# Nineteen Residue Changes at a Bacterial Esterase Surface: A Guided Walk-ThroughTarget: a bacterial esterase, MRGEAYGPKYWTFISEELPALARSFFPLAEERELNYVAGLSMGGYGAMKLALSHPDRFAAAASLSGALDISYRALNFPDDFKLIYEDVSKIKGSENDLFYLAEQLSGATRQSPKLYQCCGTEDFLYEDNIRFRDYCRELGLNLTYEEEQGEHEWGYWDRKIQNVLNWLPFPARS

Starting binder, the first running best: FEPYKEVLDEAKTAGYVAPLIDVSKIPPPIRVVAFSDREEGKRKIIENFRKLSPDTSIFIYGLKK

Folding the sequences together gives this model.
């Protein structure tokens, strides 16, 4: 898994500069209700991090087989993450921890993004997705969860992207 | 600005209807900006989804009127 863009080094780029650059070239709507993010694996982590960190900007976030328990991943597979995070022992309870972000959002009185996650039951990230699902449900967040038999593979993701797009809260056509 | 000219020209030709943009000038992971406002936008995302690297996030925006 490659996650350098979702760590501290590139966070300002992907969360502020890249959207601003896109808006400089394209007539993108600014309404929260027309702003979503989705992603695969570490990109699923990134999508959730964007939306949970900026609930005022994103109406929905979707994760396909996401690495949603990054603290567990970094502690148990530190070689994959030590170039991303200065100290992997400090991820838990930080702004890089989706569980922390979900908890902070649940304590606020403002509108939350709609959340979607899916994972194959044979995916090595399956338990990460179960832990995050259970935590979000405990917190009362608006989460849709789907699973079926499948591994960490394109055959599964090609099917699920269609479900994600149909799930997105697009406004009525005008 | 110049590195995105081809993508910009494609988006303008399509009337800004959901181009799937690869902005991965940074080393992995790749980030893609996609514009989806209608069913054609969804179709373009589906058609191009497996061309993405794993570990990609995509931004999905509606368009200004």
């Amino acid at each position: 898994m490659r996650g350098e863009a979702y760590g501290p080094k590139y966070w300002t780029f992907i969360s502020e500069e890249l959207p601003a650059l896109a808006r400089s070239f394209f007539p993108l709507a600014e309404e929260r209700e027309l702003n979503y993010v989705a992603g695969l694996s570490m990109g699923g982590y990134g999508a959730m991090k964007l939306a949970l960190s900026h609930p005022d900007r994103f109406a929905a976030a979707a994760s396909l087989s996401g690495a949603l328990d990054i603290s567990y991943r970094a502690l148990n597979f530190p070689d994959d993450f030590k170039l991303i995070y200065e100290d992997v022992s400090k991820i838990k309870g930080s702004e890089n921890d989706l569980f922390y972000l979900a908890e902070q959002l649940s304590g606020a009185t403002r509108q939350s993004p709609k959340l979607y996650q899916c994972c194959g039951t044979e995916d090595f990230l399956y338990e990460d997705n179960i832990r995050f699902r259970d935590y979000c449900r405990e917190l009362g967040l608006n989460l849709t969860y789907e699973e079926e038999q499948g591994e960490h593979e394109w055959g599964y993701w090609d099917r699920k992207i269609q479900n994600v797009l149909n799930w997105l809260p697009f406004p009525a056509r005008s | 600005f110049e590195p995105y000219k081809e993508v910009l020209d494609e988006a303008k030709t399509a009337g800004y209807v959901a181009p799937l943009i690869d902005v991965s000038k940074i080393p992995p992971p790749i980030r893609v900006v996609a514009f989806s406002d209608r069913e054609e936008g969804k179709r373009k995302i589906i058609e191009n989804f497996r061309k993405l690297s794993p570990d990609t996030s995509i931004f999905i925006y509606g368009l200004k009127k």

Every structure and every verdict on binding below was computed from predicted models; nothing was measured in a laboratory.

## F1Y, L63S and K65R

This design changed both ends of the binder. F1, in the loop at the start, lay against target F25. L63, in the closing loop, covered target P27, and its neighbor K65 came only marginally near target S174.

The design underperformed the running best in silico, so the starting sequence was kept. Y1 and R65 made no lasting contact, and S63 only grazed target L34. D55, which was not changed, also lost its contacts with target M1 and R2. A likely factor is that serine is too small and polar to replace leucine's greasy cover over P27, but the three substitutions were not separated.

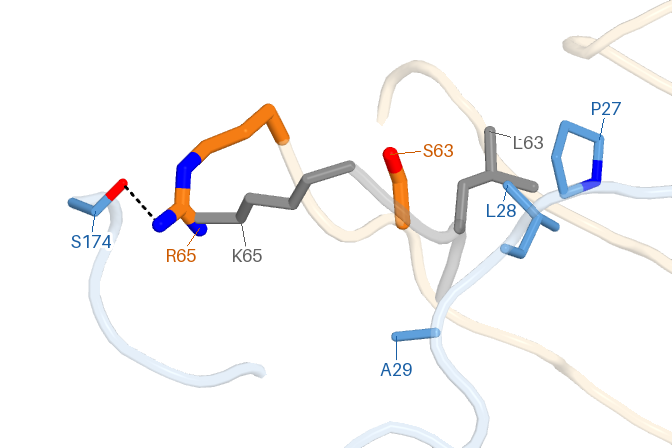
Close-up of L63S and K65R near target P27, L28, A29 and S174, with the old side chains gray, the new ones orange and the target's residues blue. In every panel, a dashed line is a polar contact in that particular model; some don't hold up in repeat predictions, and the text doesn't count them.

## I45A, F59L and L63A

I45, on helix 2, sat against target L165. F59, on strand 3, reached target P19, L50 and F58, and L63 again covered target P27.

The modelled interface deteriorated, and none of the three was carried forward. A45 and A63 kept only glancing contacts, while L59 moved to target L18, V37 and F58. The whole binder shifted, and F49 lost its contact with target W154. Two of the substitutions cut large hydrophobic side chains back to a methyl group, which probably left less surface buried, though the shift makes it hard to assign blame.

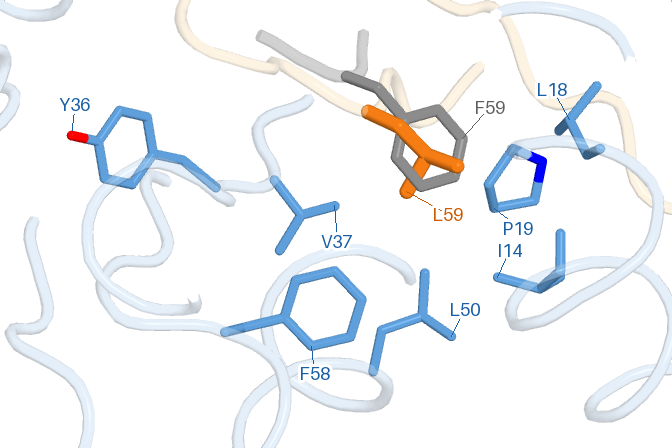
Close-up of F59L near target I14, L18, P19, Y36, V37, L50 and F58.

## F1Y and I58V

F1Y returned, this time with a change on strand 3. I58 paired with target A38 backbone to backbone and also rested its side chain on that residue.

This design was predicted to bind more weakly than the running best, which stayed unchanged. Y1 held on to target F25 here, and V58 kept the backbone pairing but lost the side-chain contact. Valine is one carbon shorter than isoleucine, which may explain that gap. Contacts made by F49 and D55 also thinned out, for no reason the model makes obvious.

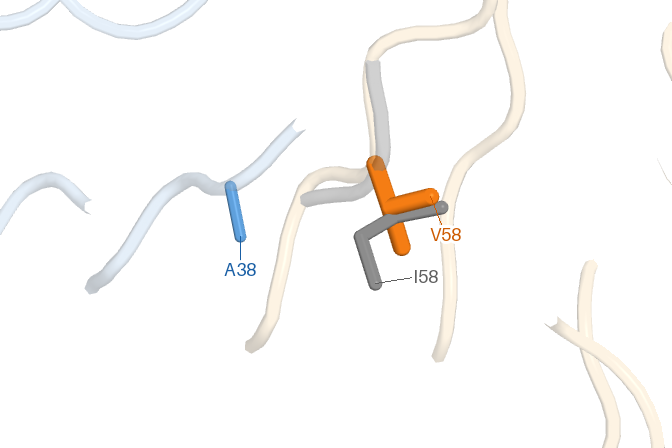
Close-up of I58V near target A38.

## S57W, K64I and K65L

S57, on strand 3, hydrogen-bonded to target Y6 and to the backbone of target G43. K64 paired with the backbone of target P27 and lay along P27 and L28, while K65 stayed at the margin near S174.

The substitutions were predicted to weaken binding by a wide margin, and the running best stood. The model no longer placed the binder reliably, so no new contacts can be read. Tryptophan is far bulkier than serine, and a crowded spot beside Y6 and G43 is a plausible cause. The two lost lysine charges could have contributed as well.

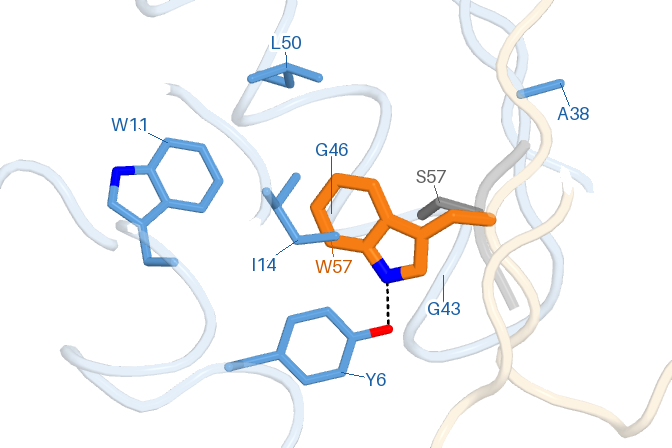
Close-up of S57W near target Y6, W11, I14, A38, G43, G46 and L50.

## L8H, P54I and Y61Q

L8, on helix 1, nestled against target F25 and F26. P54, in the loop before strand 3, sat on target W154 and W157. Y61, on strand 3, touched target L28 and N35.

In silico, this design fell short of the running best and was set aside. H8 kept F25 but lost F26, and I54 exchanged W154 for L40. Q61 stayed on L28 and gained a hydrogen bond to N35. That new bond did not make up for the rest, perhaps because polar histidine suits the two phenylalanines less well than leucine does.

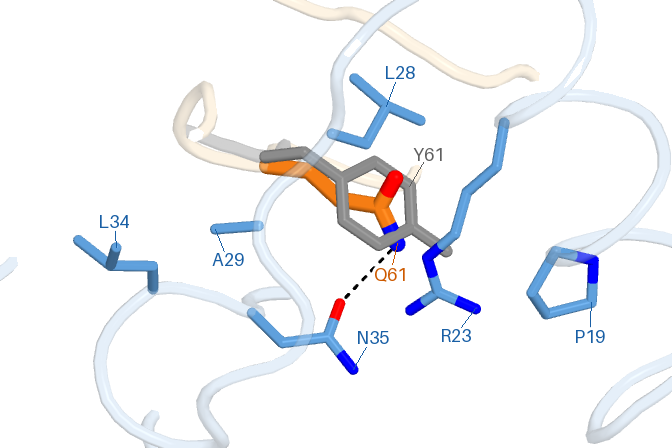
Close-up of Y61Q near target P19, R23, L28, A29, L34 and N35.

## F1L and T56I

F1 lay against target F25. T56, on strand 3, paired backbone to backbone with target L40.

The modelled interface came out worse, and both original residues were retained. Yet L1 still touched F25, and I56 still paired with L40. The visible losses were elsewhere: P54 let go of target W157, and I58 of target A38. The direct contacts therefore do not explain the result.

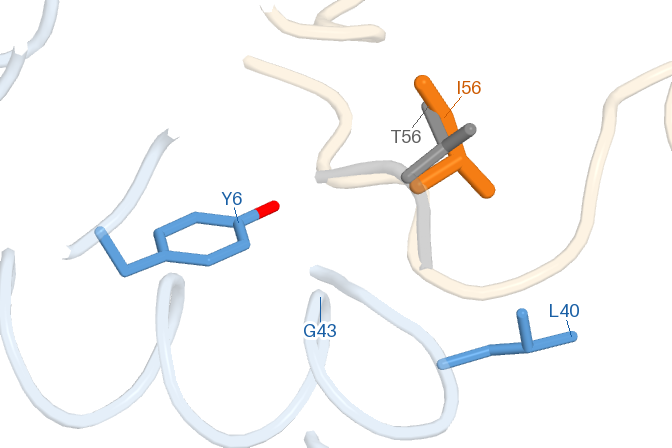
Close-up of T56I near target Y6, L40 and G43.

## I21W, P29W and L63M

I21, on strand 1, touched target F26. P29, in a loop, had no lasting contact with the target, and L63 covered target P27.

The prediction was level with the running best, which was not replaced. W21 turned to target L18, L21 and A22, W29 found R2 and A5, and M63 stayed on P27. Against these gains, F1 lost F25 and V23 lost L18. Large aromatic side chains can create new contacts, but here they seem to have been offset by losses elsewhere.

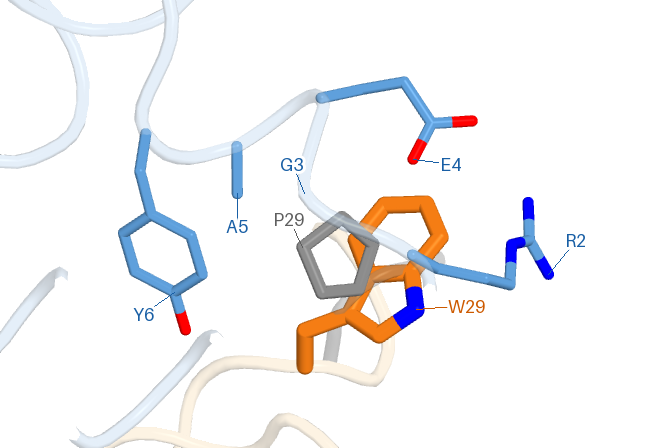
Close-up of P29W near target R2, G3, E4, A5 and Y6.

## Y4I and F59L

Y4, on helix 1, lay against target F25. F59 reached target P19, L50 and F58.

Neither gain nor loss was predicted overall, so the running best did not change. I4 lost its lasting contact with the target, while L59 settled on V37 and F58. I21 and I58 also lost contacts, and R38 gained one with target F170. Isoleucine lacks the flat ring that tyrosine offered to F25, which may account for the loss at position 4.

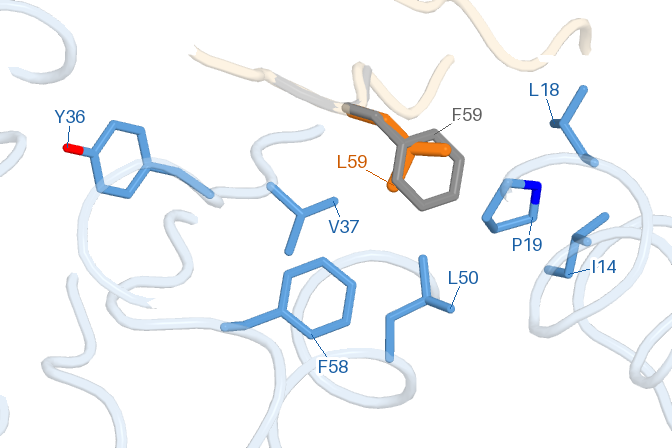
Close-up of F59L near target I14, L18, P19, Y36, V37, L50 and F58.

## V23A and I30L

V23, in a loop, touched target L18. I30, on strand 2, only skimmed target Y6.

This pair was predicted to bind about as well as the running best, and neither substitution was adopted. A23 lost its hold on L18, as might be expected of a smaller side chain, and L30 skimmed Y6 just as before. F1 and I58 also lost their contacts, so the even result suggests that the model did not lean heavily on any of these.

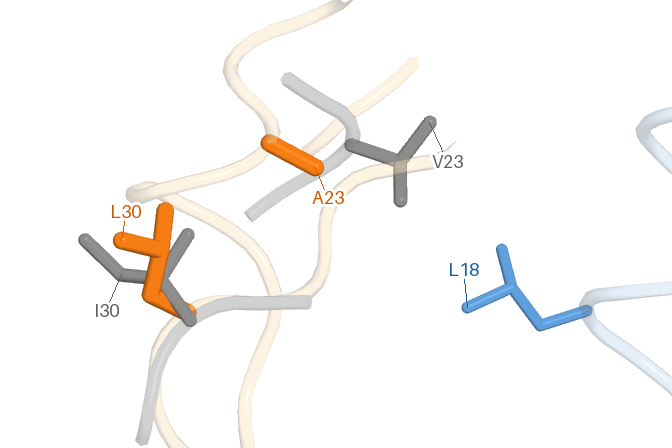
Close-up of V23A and I30L near target L18.

## F49M, T56V and Y61F

F49, on helix 2, sat among target L40, L64, W154, W157 and I161. T56 paired with the backbone of L40, and Y61 touched L28 and N35.

The design underperformed in silico, and the running best was kept. M49 held only I161. V56 lost its backbone pairing and merely brushed its surroundings, while F61 kept both of its partners and added R23. Methionine has no aromatic ring to set against the two tryptophans, a probable weakness, although the lost pairing at position 56 may matter just as much.

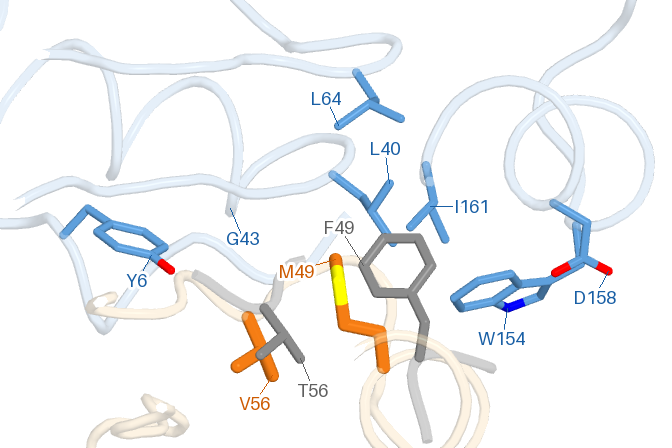
Close-up of F49M and T56V near target Y6, L40, G43, L64, W154, D158 and I161.

## D55I, T56Y and K64N

D55, in the loop before strand 3, hydrogen-bonded to target S41 and to the backbones of R2 and M42. T56 and K64 paired with the backbones of L40 and P27.

Binding was predicted to weaken, and all three originals stayed. The model gave no dependable placement, so the new contacts are unknown. Isoleucine cannot form the side-chain hydrogen bonds that aspartate made, which is a reasonable suspect. The other two substitutions cannot be cleared, however.

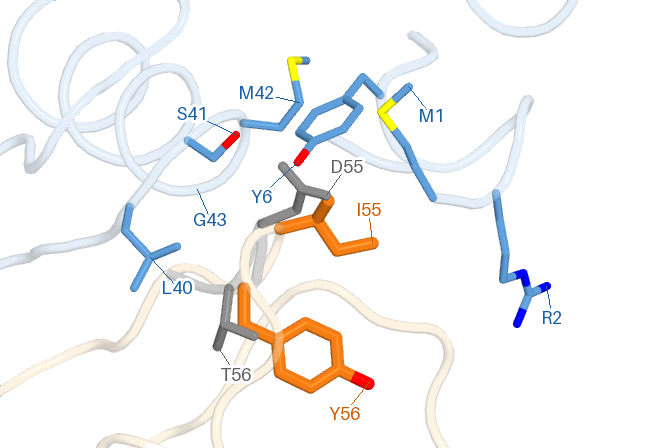
Close-up of D55I and T56Y near target M1, R2, Y6, L40, S41, M42 and G43.

## Y4H, F49I and L63A

Y4 lay on target F25, F49 sat among L40, L64, W154, W157 and I161, and L63 covered P27.

The modelled interface deteriorated, leaving the running best in place. H4 made no lasting contact, and A63 only a faint one. I49 kept L40, W154 and I161 but lost L64 and W157. The binder also shifted, and I21, V23 and D55 each lost a contact. All three new side chains offer less hydrophobic surface, which fits the result without singling one out.

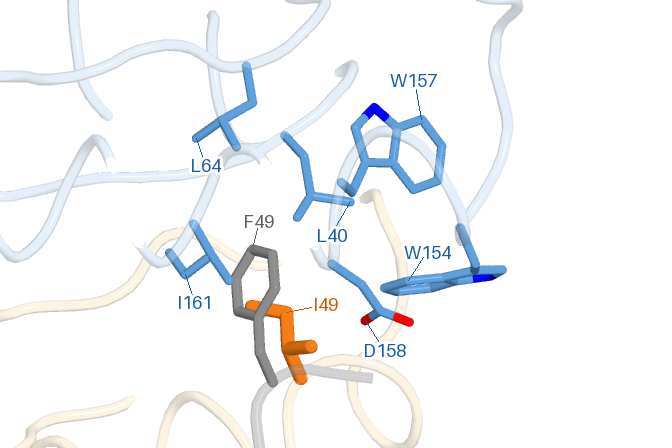
Close-up of F49I near target L40, L64, W154, W157, D158 and I161.

## L8N, I21L and K42G

L8 sat against target F25 and F26, I21 against F26, and K42, on helix 2, against L165.

This combination was predicted to bind more weakly and was dropped. The binder had no trustworthy position in the model, so its contacts cannot be compared. Asparagine puts a polar group where leucine had met two phenylalanines, and glycine removes the K42 side chain altogether. Either could have hurt.

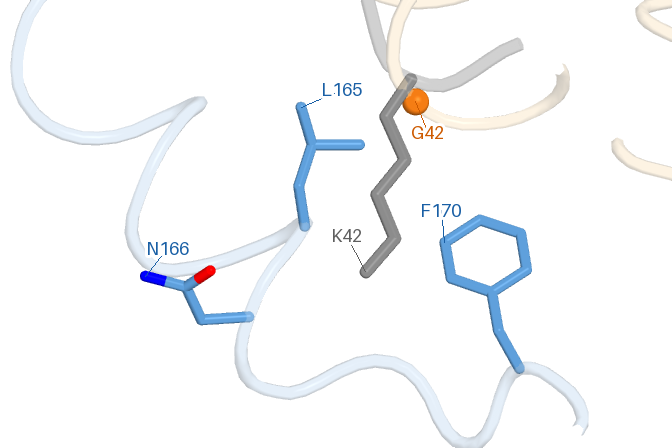
Close-up of K42G near target L165, N166 and F170.

## F49K and L63M

F49 sat among target L40, L64, W154, W157 and I161, and L63 covered P27.

The predicted loss was large, and the running best stood. No reliable placement emerged. L63M had also been part of the I21W and P29W design, which held level, so F49K is the likelier cause: a charged lysine is a poor match for a largely hydrophobic pocket.

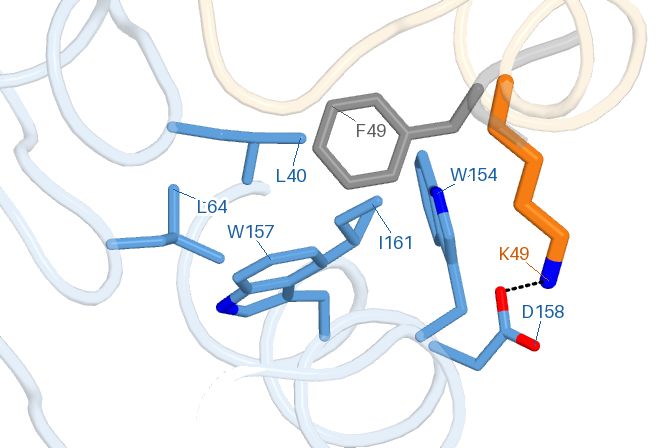
Close-up of F49K near target L40, L64, W154, W157, D158 and I161.

## Y4F and P19I

Y4 lay on target F25. P19, on strand 1, had no lasting contact with the target.

This design far outperformed the running best in silico and replaced it, so F4 and I19 were carried forward. F4 now reached target L21, A22, F25 and F26, and I19 touched L18. The binder settled in a shifted position, in which K5 gained F25 while I21, V23 and F49 each gave up a contact. Removing tyrosine's hydroxyl leaves a wholly hydrophobic ring, which probably suits this greasy patch, but P19I may share the credit.

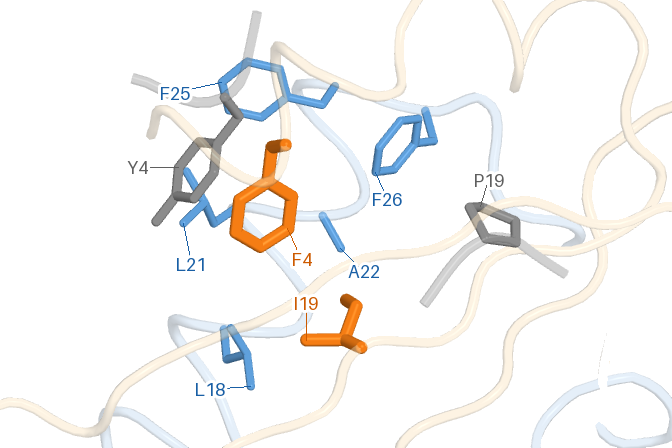
Close-up of Y4F and P19I near target L18, L21, A22, F25 and F26, with the old binder laid onto the new pose.

## L8A and F35M

In the new running best, L8 still sat against target F25 and F26, and F35, on strand 2, touched F170.

The prediction barely distinguished this design from the running best, which was retained. A8 only skimmed F26, while M35 stayed on F170. P28 gained target A5 and K42 gained F170, which may have offset the smaller side chain at position 8.

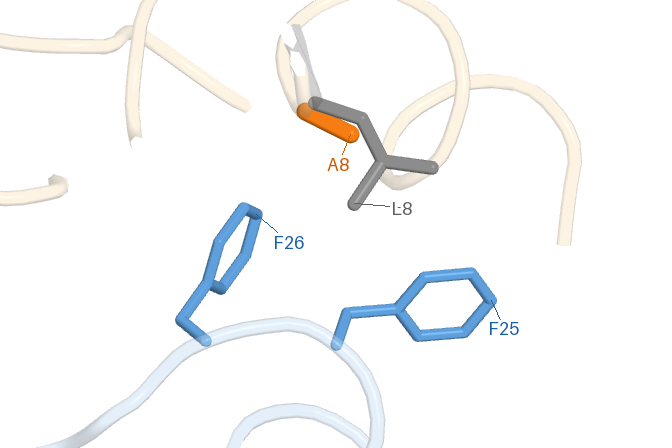
Close-up of L8A near target F25 and F26.

## F4W and V7I

F4 filled the patch formed by target L21, A22, F25 and F26. V7, one helical turn along, touched F26.

No clear change in binding was predicted, and F4 and V7 stayed. W4 kept every partner and added L18, and I7 remained on F26, but I46 lost its contact with L165. The patch seems to accept a larger aromatic ring without rewarding it.

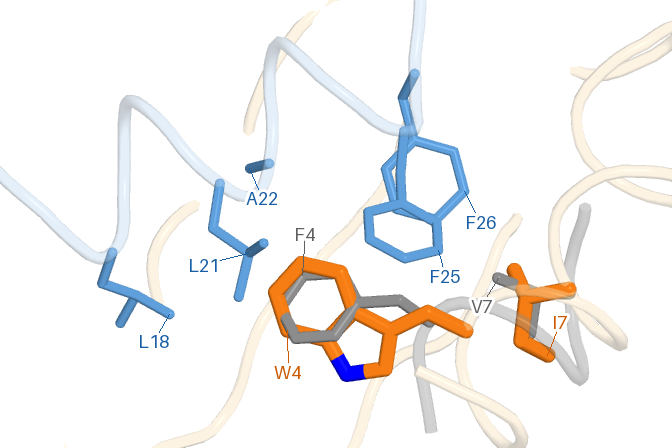
Close-up of F4W and V7I near target L18, L21, A22, F25 and F26.

## G15D and S57L

G15, on strand 1, used its backbone to hydrogen-bond to target R173. S57 hydrogen-bonded to target Y6 and to the backbone of G43.

This design matched the running best in the prediction without displacing it. D15 kept the bond to R173. L57 gave up its hydrogen bonds and instead touched V37, G43, G46, A47 and L50. Hydrophobic contact apparently made up for the lost polar bonds.

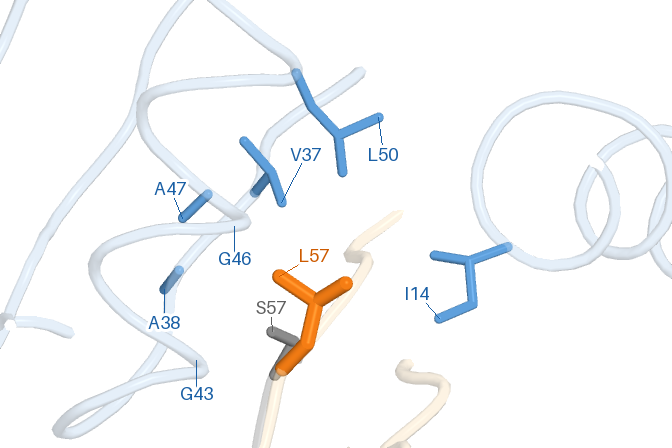
Close-up of S57L near target I14, V37, A38, G43, G46, A47 and L50.

## F49Y, F59I and Y61F

F49 now lay against target L40, W154 and I161. F59 touched I14, L18, V37 and L50, and Y61 touched L28 and N35.

The three substitutions together were predicted to strengthen binding, and all became part of the running best. Y49 kept its partners, regained W157, and hydrogen-bonded to D158 and to the backbones of W157 and D158. I59 kept V37 and L50, and F61 added P19. Tyrosine pairs an aromatic ring with a polar hydroxyl, which suits a site holding both tryptophans and an aspartate. Still, the gain belongs to the set.

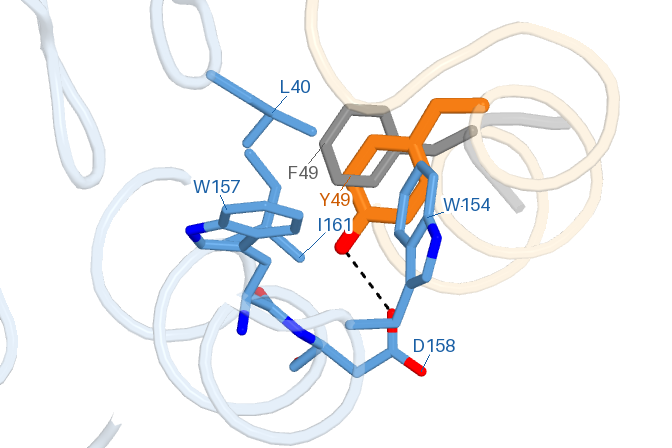
Close-up of F49Y near target L40, W154, W157, D158 and I161.

## The best design overall

The last design remained the best of all, and was predicted to bind far more tightly than the starting binder. It carries Y4F, P19I, F49Y, F59I and Y61F.

Final binder: FEPFKEVLDEAKTAGYVAILIDVSKIPPPIRVVAFSDREEGKRKIIENYRKLSPDTSIIIFGLKK

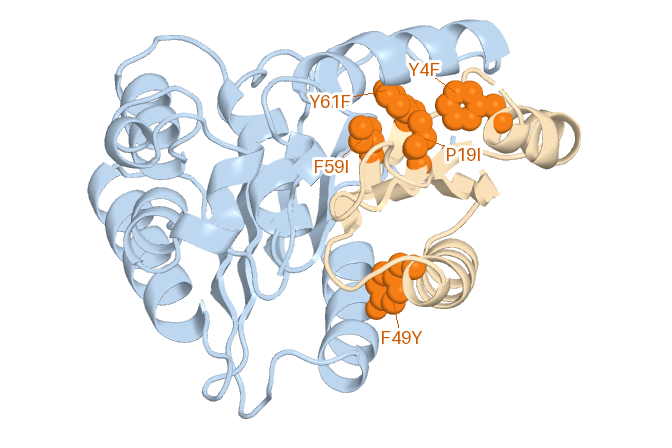
The whole final complex, with the target pale blue, the binder pale orange and the side chains that differ from the start shown as orange spheres.

## What this target wants from a binder

The predictions favor a hydrophobic helix 1 facing target L18, L21, A22, F25 and F26. Position 4 is its center: phenylalanine came with the largest gain, tryptophan held level with it, and histidine appeared only in a weaker design. At position 8, leucine is the safe choice. The designs with histidine or asparagine there fared worse, while alanine was tolerated once F4 was in place.

On helix 2, position 49 calls for an aromatic ring against W154, W157 and I161, and tyrosine can add hydrogen bonds around D158. Methionine and isoleucine came with losses, and lysine is the substitution to avoid most.

The loop and strand 3 supply the polar and backbone contacts. The predictions favor keeping D55 for S41, R2 and M42, and T56 for its pairing with L40, since every design that changed either one did worse. Position 57 suits serine. Leucine was tolerated there, but tryptophan belonged to a design that failed badly. Position 59 accepts aliphatic side chains, and position 63 favors leucine or methionine over serine or alanine.

Position 61 remains open, because phenylalanine appeared in both a weaker and a stronger design. Most substitutions were tested in company, so these are leanings to test one at a time, not rules.